# Fitting a helical minibinder to alkylhydroperoxidase

This site on alkylhydroperoxidase posed a mixed chemical problem. Its helices presented valines and other nonpolar groups among threonines and histidines, beside a loop carrying both positive and negative charge. A 79-residue minibinder had to cover the greasy patches while accommodating their polar neighbours.

Target sequence: MMERISLSNVGDTKFQKLLGHNSDILHSWSTLEDTLYNTGTLSAELKEQVRRTLAYGNECPYCMAKGRPDDVQKAEEIGVAVTFAHTFVHDRKAIDDTMFHVLKQYWTEKEIVELCAYVCFITASQQLGFLFQLQPN

Starting binder: MERFRRIIEDGAERFLELARRNPENLERIYHRMFWELYAEIEKTMSEEERREFTREFFRYFGDLYEEQQRRYEERRRRQ

Backbone model:
């Protein structure tokens, strides 16, 4: 299957080359991505498991190519984050105060904002991958 | 942890029954089960007890979920 939009020659990854049709958008998107990936206290493992969970819910073929999330999450805080992300992408109306009481057992409010911003940002990226039918390499 | 034991045992029985009926929905059942069971304990247990429940859930139910998912995937590959 071919992508719905041709890749530009601006950017390094296929996703970046789609955004590269507008270099200002690509720059701003990439800057926020770098911040969310490289700052804060949430572990890279947590972020990867959340990303994989969201990818299948958002149905981005390119994003799904890294595989499914692990079935068993050994660290309980990763289990909570993955479960929250799964509910977000599959059953958003079920999100309630109880879920945030659980989040507060593991994270400060600053960290919860980081988690939620990451979840929403990854969702936006993966929905673009869905809209454009971005295929794995 | 007599109170946790009853909740966990009843939850495990419910999970396995739902998994048997709806194996294609295992992931959704597993994650929904966590929130449902947590809601049952939230009003009656201390913060420390709720944290211990969360630890036990992901340790114990994770194993149950993994086994049920493995069985489902094996059955699908044979078809």

Every structure and binding outcome here was computed from a model, not measured. Each design made swaps in the reference, the best binder so far.

## The ends of the interface

The first design changed glutamate 47 to arginine on binder helix 3, where the backbone hydrogen-bonded to target Gln105. Think of this swap as neutral for predicted binding. The bond persisted, probably because it needed no particular side chain, and the reference stayed.

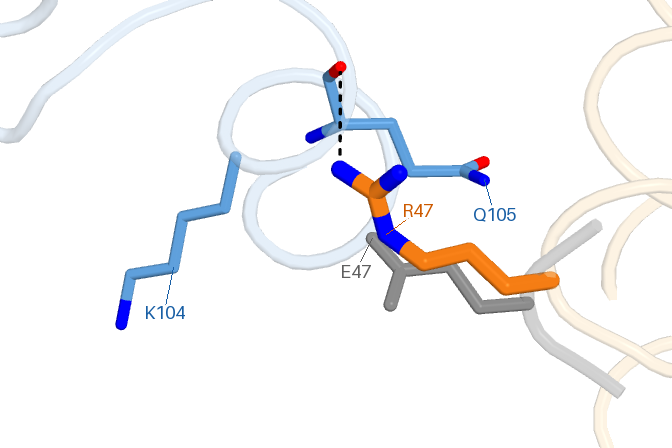
Glutamate 47 (gray) to arginine (orange), with target Lys104 and Gln105 in blue. The close-ups each come from a single predicted structure, whose polar contacts are dashed; the text follows the consensus of the predictions, so the two can differ.

Swapping glutamate 42 to lysine, on helix 2, replaced a residue that touched and hydrogen-bonded to target Thr98 and His101. Carrying it, the binder was predicted to attach less firmly. Lysine kept only the Thr98 bond, and binder Glu47 lost its backbone bond, suggesting that an acid suited this histidine better.

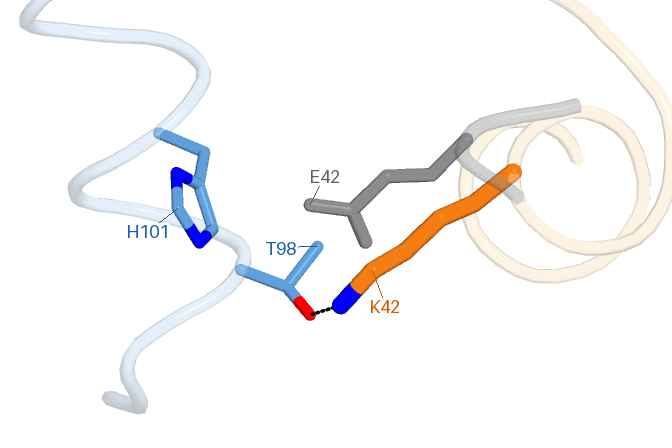
Glutamate 42 to lysine, with target Thr98 and His101.

Next came threonine 54 to methionine, where helix 3 rested against target Tyr106. As a result, modelled affinity decreased. Methionine additionally reached target Val102, but binder Arg55 lost its salt bridge to target Glu76, and binder Glu47 its backbone bond. The longer side chain may have shifted the helix.

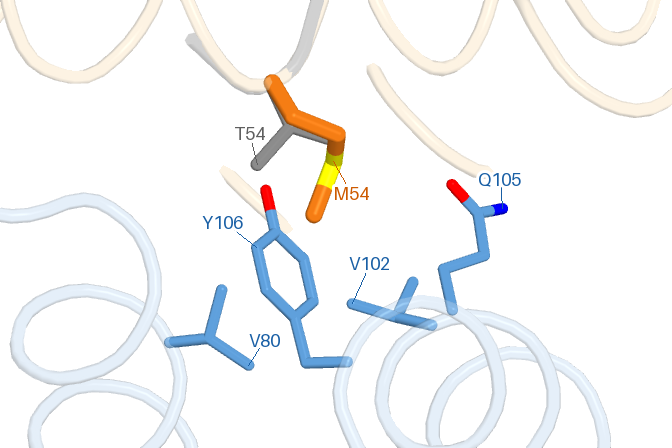
Threonine 54 to methionine, with target Val80, Val102, Gln105 and Tyr106.

One design paired glutamate 27 to tyrosine with tyrosine 65 to lysine. On helix 2, Glu27 had formed a salt bridge with target Arg68 and touched target His86; on helix 3, Tyr65 had lain against target Asp71. The pair amounted to a predicted downgrade. No reliable bound arrangement emerged, so contacts could not explain it.

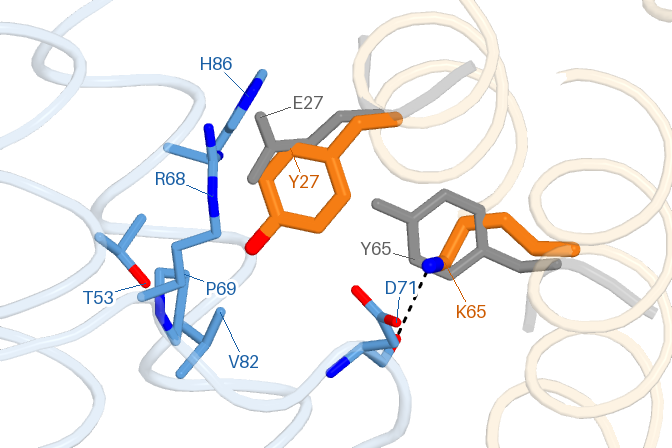
Glutamate 27 to tyrosine and tyrosine 65 to lysine, with target Arg68, Asp71 and His86.

## Charges around the rim

Glutamate 47 to arginine returned alongside glutamate 66 to alanine. Binder Glu47 had bonded through its backbone to target Gln105, while Glu66, farther along helix 3, had touched target Asp71 and Val72. With both swaps, the binder was expected to attach more firmly, and it became the reference. Arg47 kept the bond, and Ala66 still touched the aspartate. Since Arg47 alone had been neutral, relief of repulsion between two acids was the likely reason.

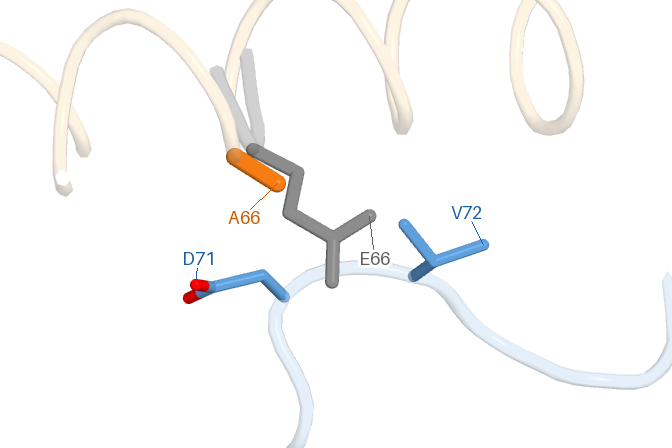
Glutamate 66 to alanine, with target Asp71 and Val72.

Arginine 32 to alanine came with arginine 51 to aspartate. On helix 2, Arg32 had formed a salt bridge with target Asp91; on helix 3, Arg51 had bonded to the target's Gln105 backbone and leaned on its Tyr106. Computed affinity fell sharply. Ala32 made no lasting contact, Asp51 only grazed Gln105, and binder Arg47 lost its backbone bond. Either swap could have contributed.

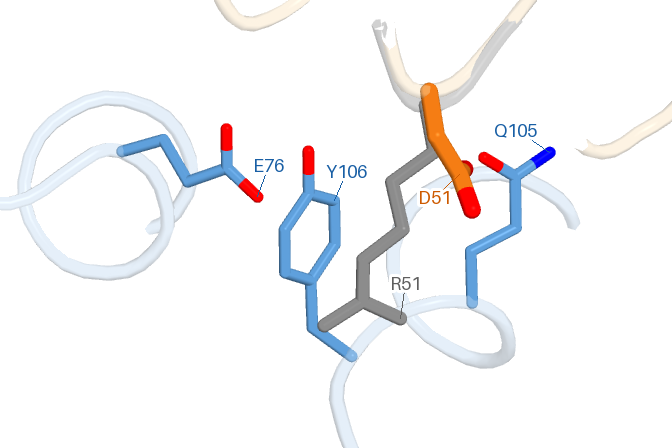
Arginine 51 to aspartate, with target Glu76, Gln105 and Tyr106.

Glutamine 69 to arginine altered a helix 3 residue that only brushed target Arg68 and Asp71. This was an upgrade to predicted binding and joined the reference. The new arginine formed a salt bridge with Asp71, apparently outweighing its contact with the like-charged Arg68. Binder Arg47 also gained contact with target Gln105 and a bond to the target's Lys104 backbone.

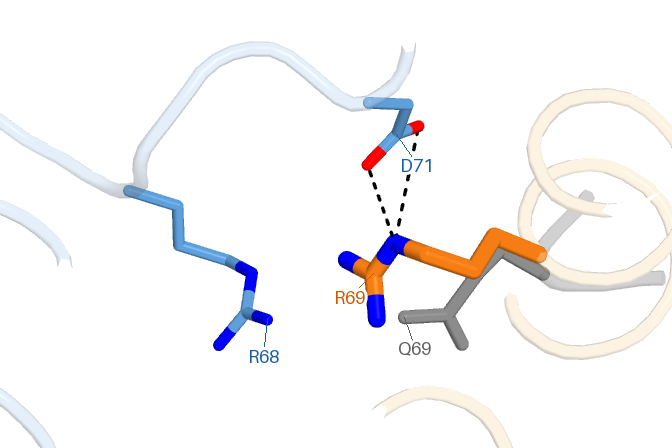
Glutamine 69 to arginine, with target Arg68 and Asp71.

Arginine 32 to asparagine then changed only the partner of target Asp91. The binder was predicted to attach about as firmly, and the reference stood. Asparagine found no stable partner, so the salt bridge seemed dispensable, casting suspicion on position 51 in the earlier pair.

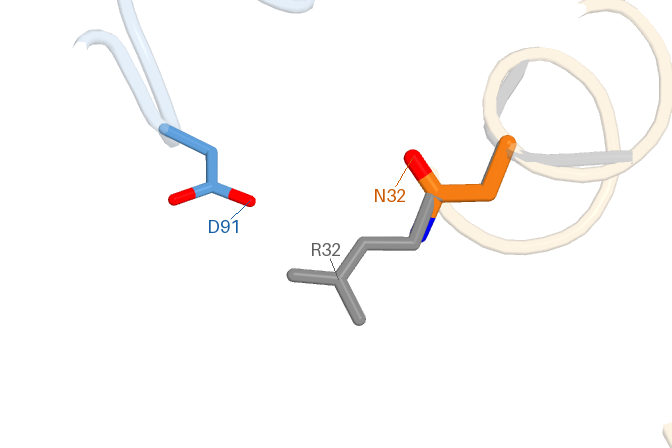
Arginine 32 to asparagine, with target Asp91.

## Where the helices met the target

Glycine 62 to methionine added a side chain where helix 3 skimmed target Asp71 and Val72. As a result, modelled affinity dropped steeply. Methionine pressed against target Val72 and Gln73, but binder Phe34 left target Thr83 and binder Arg47 left target Gln105. Bulk here may have levered the binder out of position.

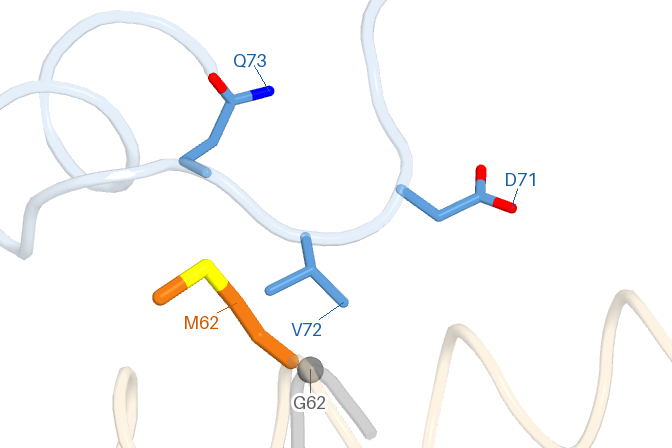
Glycine 62 to methionine, with target Asp71, Val72 and Gln73.

Phenylalanine 34 to leucine replaced a helix 2 ring lying against target Thr83 and Val102. Think of it as a large predicted downgrade. Leucine reached only Thr83, binder Tyr38 and Arg47 lost bonds to target Gln105, and binder Glu42 lost packing against target Thr98. The ring's reach to Val102 probably steadied this whole region.

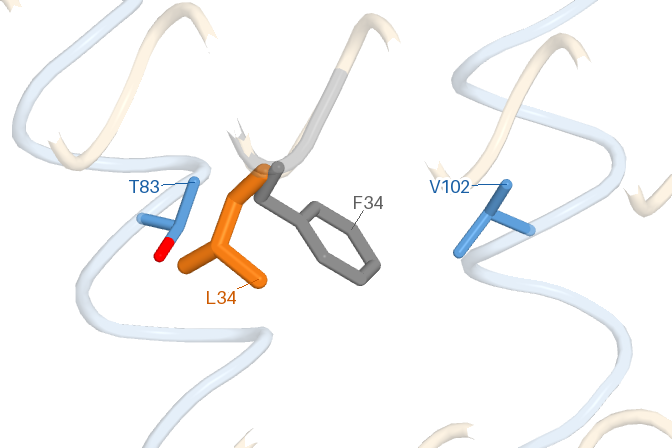
Phenylalanine 34 to leucine, with target Thr83 and Val102.

Threonine 54 to valine and alanine 66 to glutamate changed residues touching target Tyr106 and Asp71, respectively. Carrying both, the binder was expected to hold less firmly. Valine kept its contact, Glu66 again put acid beside acid, and binder Arg47 let go of target Lys104 and Gln105. Renewed repulsion was plausible, though valine's share remained unknown.

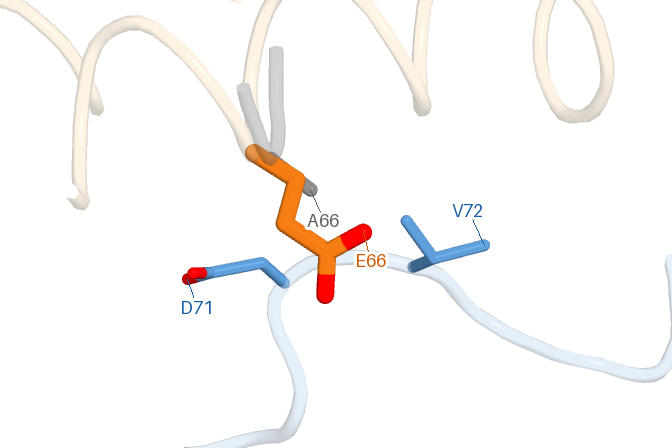
Alanine 66 to glutamate, with target Asp71 and Val72.

Glycine 62 to glutamate revisited the light contact with target Asp71 and Val72. Predicted affinity decreased greatly. Glutamate touched Val72 and bonded to the target's Gln73 backbone, yet binder Arg47 and Arg51 lost contacts with target Gln105 and Tyr106, respectively. Two chemically different side chains had fared alike, suggesting a shortage of room.

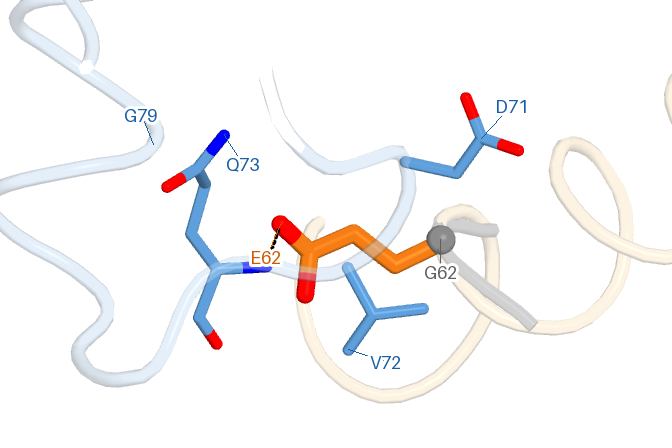
Glycine 62 to glutamate, with target Asp71, Val72, Gln73 and Gly79.

## The central face and its margins

Arginine 28 to proline, on helix 2, accompanied aspartate 63 to glutamine, on helix 3. The arginine had rested on target His86, and the aspartate had grazed target Val72. The pair was neutral for modelled binding and was not kept. Both contacts survived, so neither seemed to require its original charge.

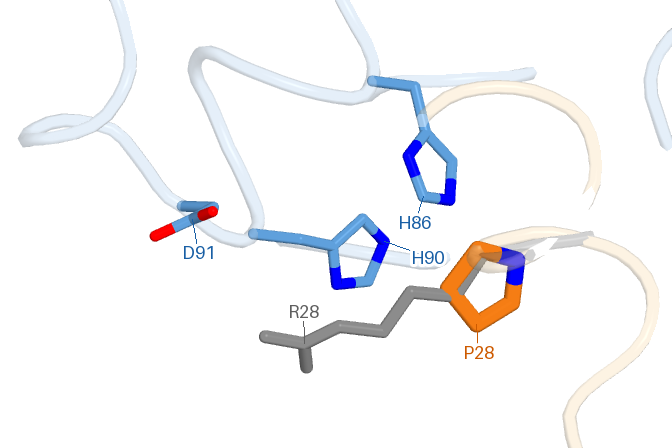
Arginine 28 to proline, with target His86, His90 and Asp91.

Another design combined glutamate 36 to arginine with arginine 69 to glutamine. Glu36, on helix 2, had no regular target partner, whereas binder Arg69 had touched target Arg68 and paired with target Asp71. This binder was predicted to attach far less firmly. Arg36 remained unengaged, Gln69 touched Asp71 without a salt bridge, and binder Arg47 lost packing against target Gln105. The missing bridge probably mattered, although Arg36 was never tested alone.

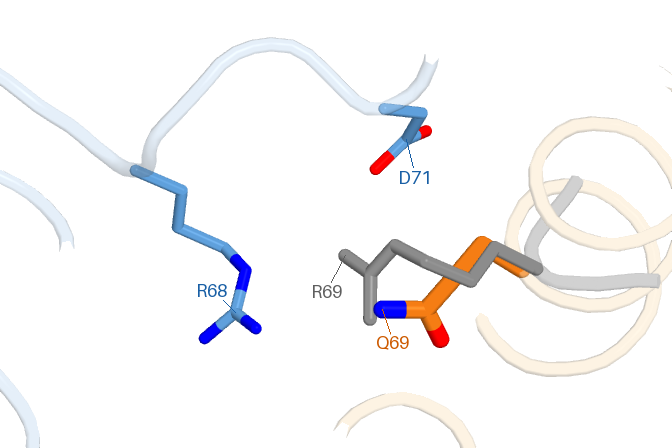
Arginine 69 to glutamine, with target Arg68 and Asp71.

Tryptophan 35 to leucine exchanged a helix 2 residue that touched target Thr83, Phe84, Met99 and Val102 and hydrogen-bonded to target Thr87. As a result, computed affinity increased, making this the reference. Leucine kept only Thr83 and Met99. Binder Glu42 shifted its packing from target Thr98 to His101, binder Phe34 left Thr83, and binder Phe58 reached target Glu76, while the binder's Arg51 backbone bonded to target Gln105. The smaller side chain perhaps let both helices settle better.

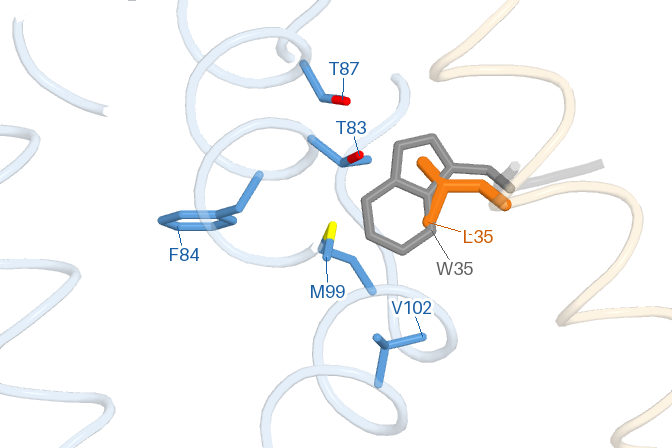
Tryptophan 35 to leucine, with target Thr83, Phe84, Thr87, Met99 and Val102.

Arginine 28 to aspartate reversed the charge lying against target His86. The swap proved neutral for predicted binding and was left behind. Aspartate hydrogen-bonded to the histidine instead, apparently an even trade at a tolerant position.

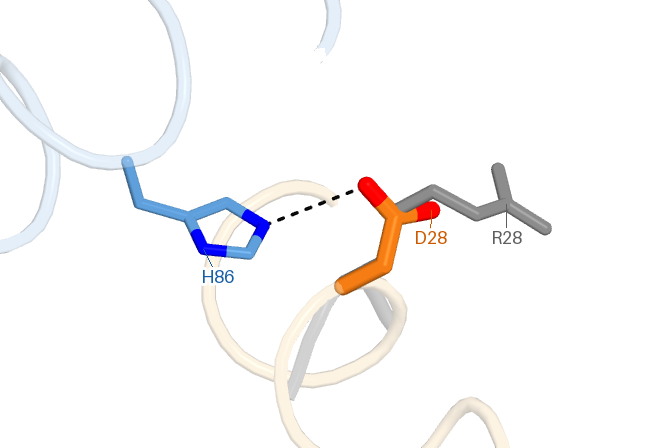
Arginine 28 to aspartate, with target His86.

Arginine 32 to lysine changed a residue that by then only brushed target Ala94. The binder was expected to attach with similar firmness, so the reference remained. Lysine made no persistent contact, again suggesting that this position contributed little, though binder Arg69 lost packing against target Asp71.

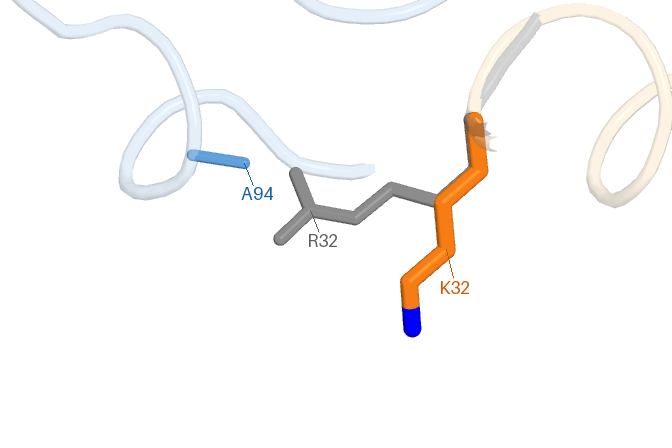
Arginine 32 to lysine, with target Ala94.

Aspartate 63 to proline altered the glancing contact with target Val72. Modelled affinity held, and the swap was not adopted. Proline grazed the same valine, while binder Tyr38 took over from binder Arg47 in packing against target Gln105. Proline usually strains a helix, and the contacts did not explain this tolerance.

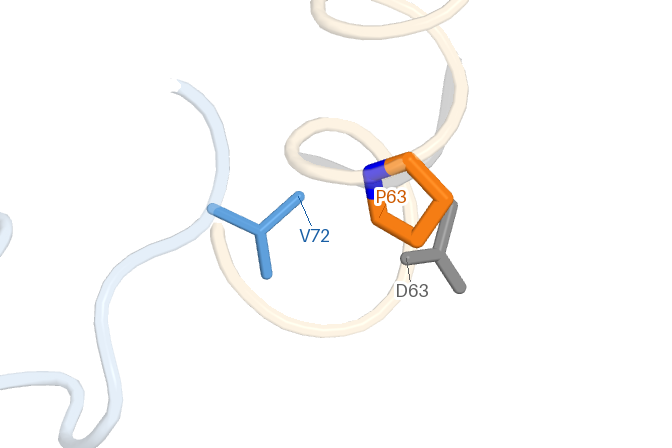
Aspartate 63 to proline, with target Val72.

## The whole interface

The best design carried tryptophan 35 to leucine, glutamate 47 to arginine, glutamate 66 to alanine and glutamine 69 to arginine. It had a confidently modelled interface and was predicted to bind far better than the start.

Final binder: MERFRRIIEDGAERFLELARRNPENLERIYHRMFLELYAEIEKTMSREERREFTREFFRYFGDLYAEQRRRYEERRRRQ

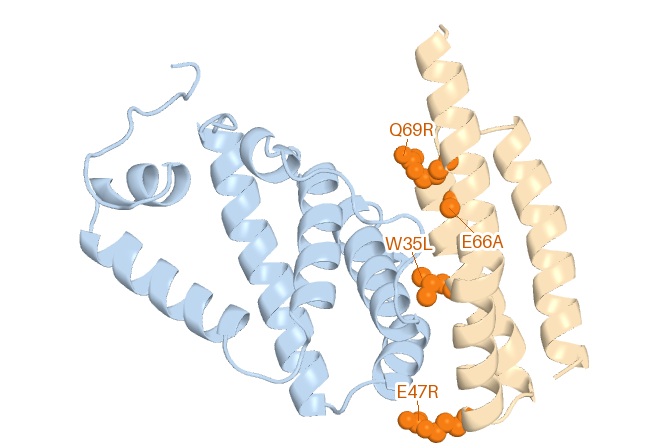
The final complex, with the target pale blue, the binder pale orange and the changed side chains as orange spheres.

The predictions favored a binder with a nonpolar centre: an aromatic ring at 34 reaching target Val102, and leucine over tryptophan at 35. Around it, they favored an acid at 42 for target His101, alanine at 66 and arginine at 69 beside target Asp71, and probably arginine at 51. Binder Arg47 engaged the rim but had brought no predicted gain alone. Binder His31, Tyr38, Arg55 and Phe58 also carried contacts but were never varied, while positions 28, 32 and 63 tolerated change.

The predictions argued against long side chains at 62, methionine at 54, lysine at 42, replacing Glu27 and Tyr65 together as tried, and probably an acid at 66. Above all, they favored fit across the whole site over extra contacts at any one position.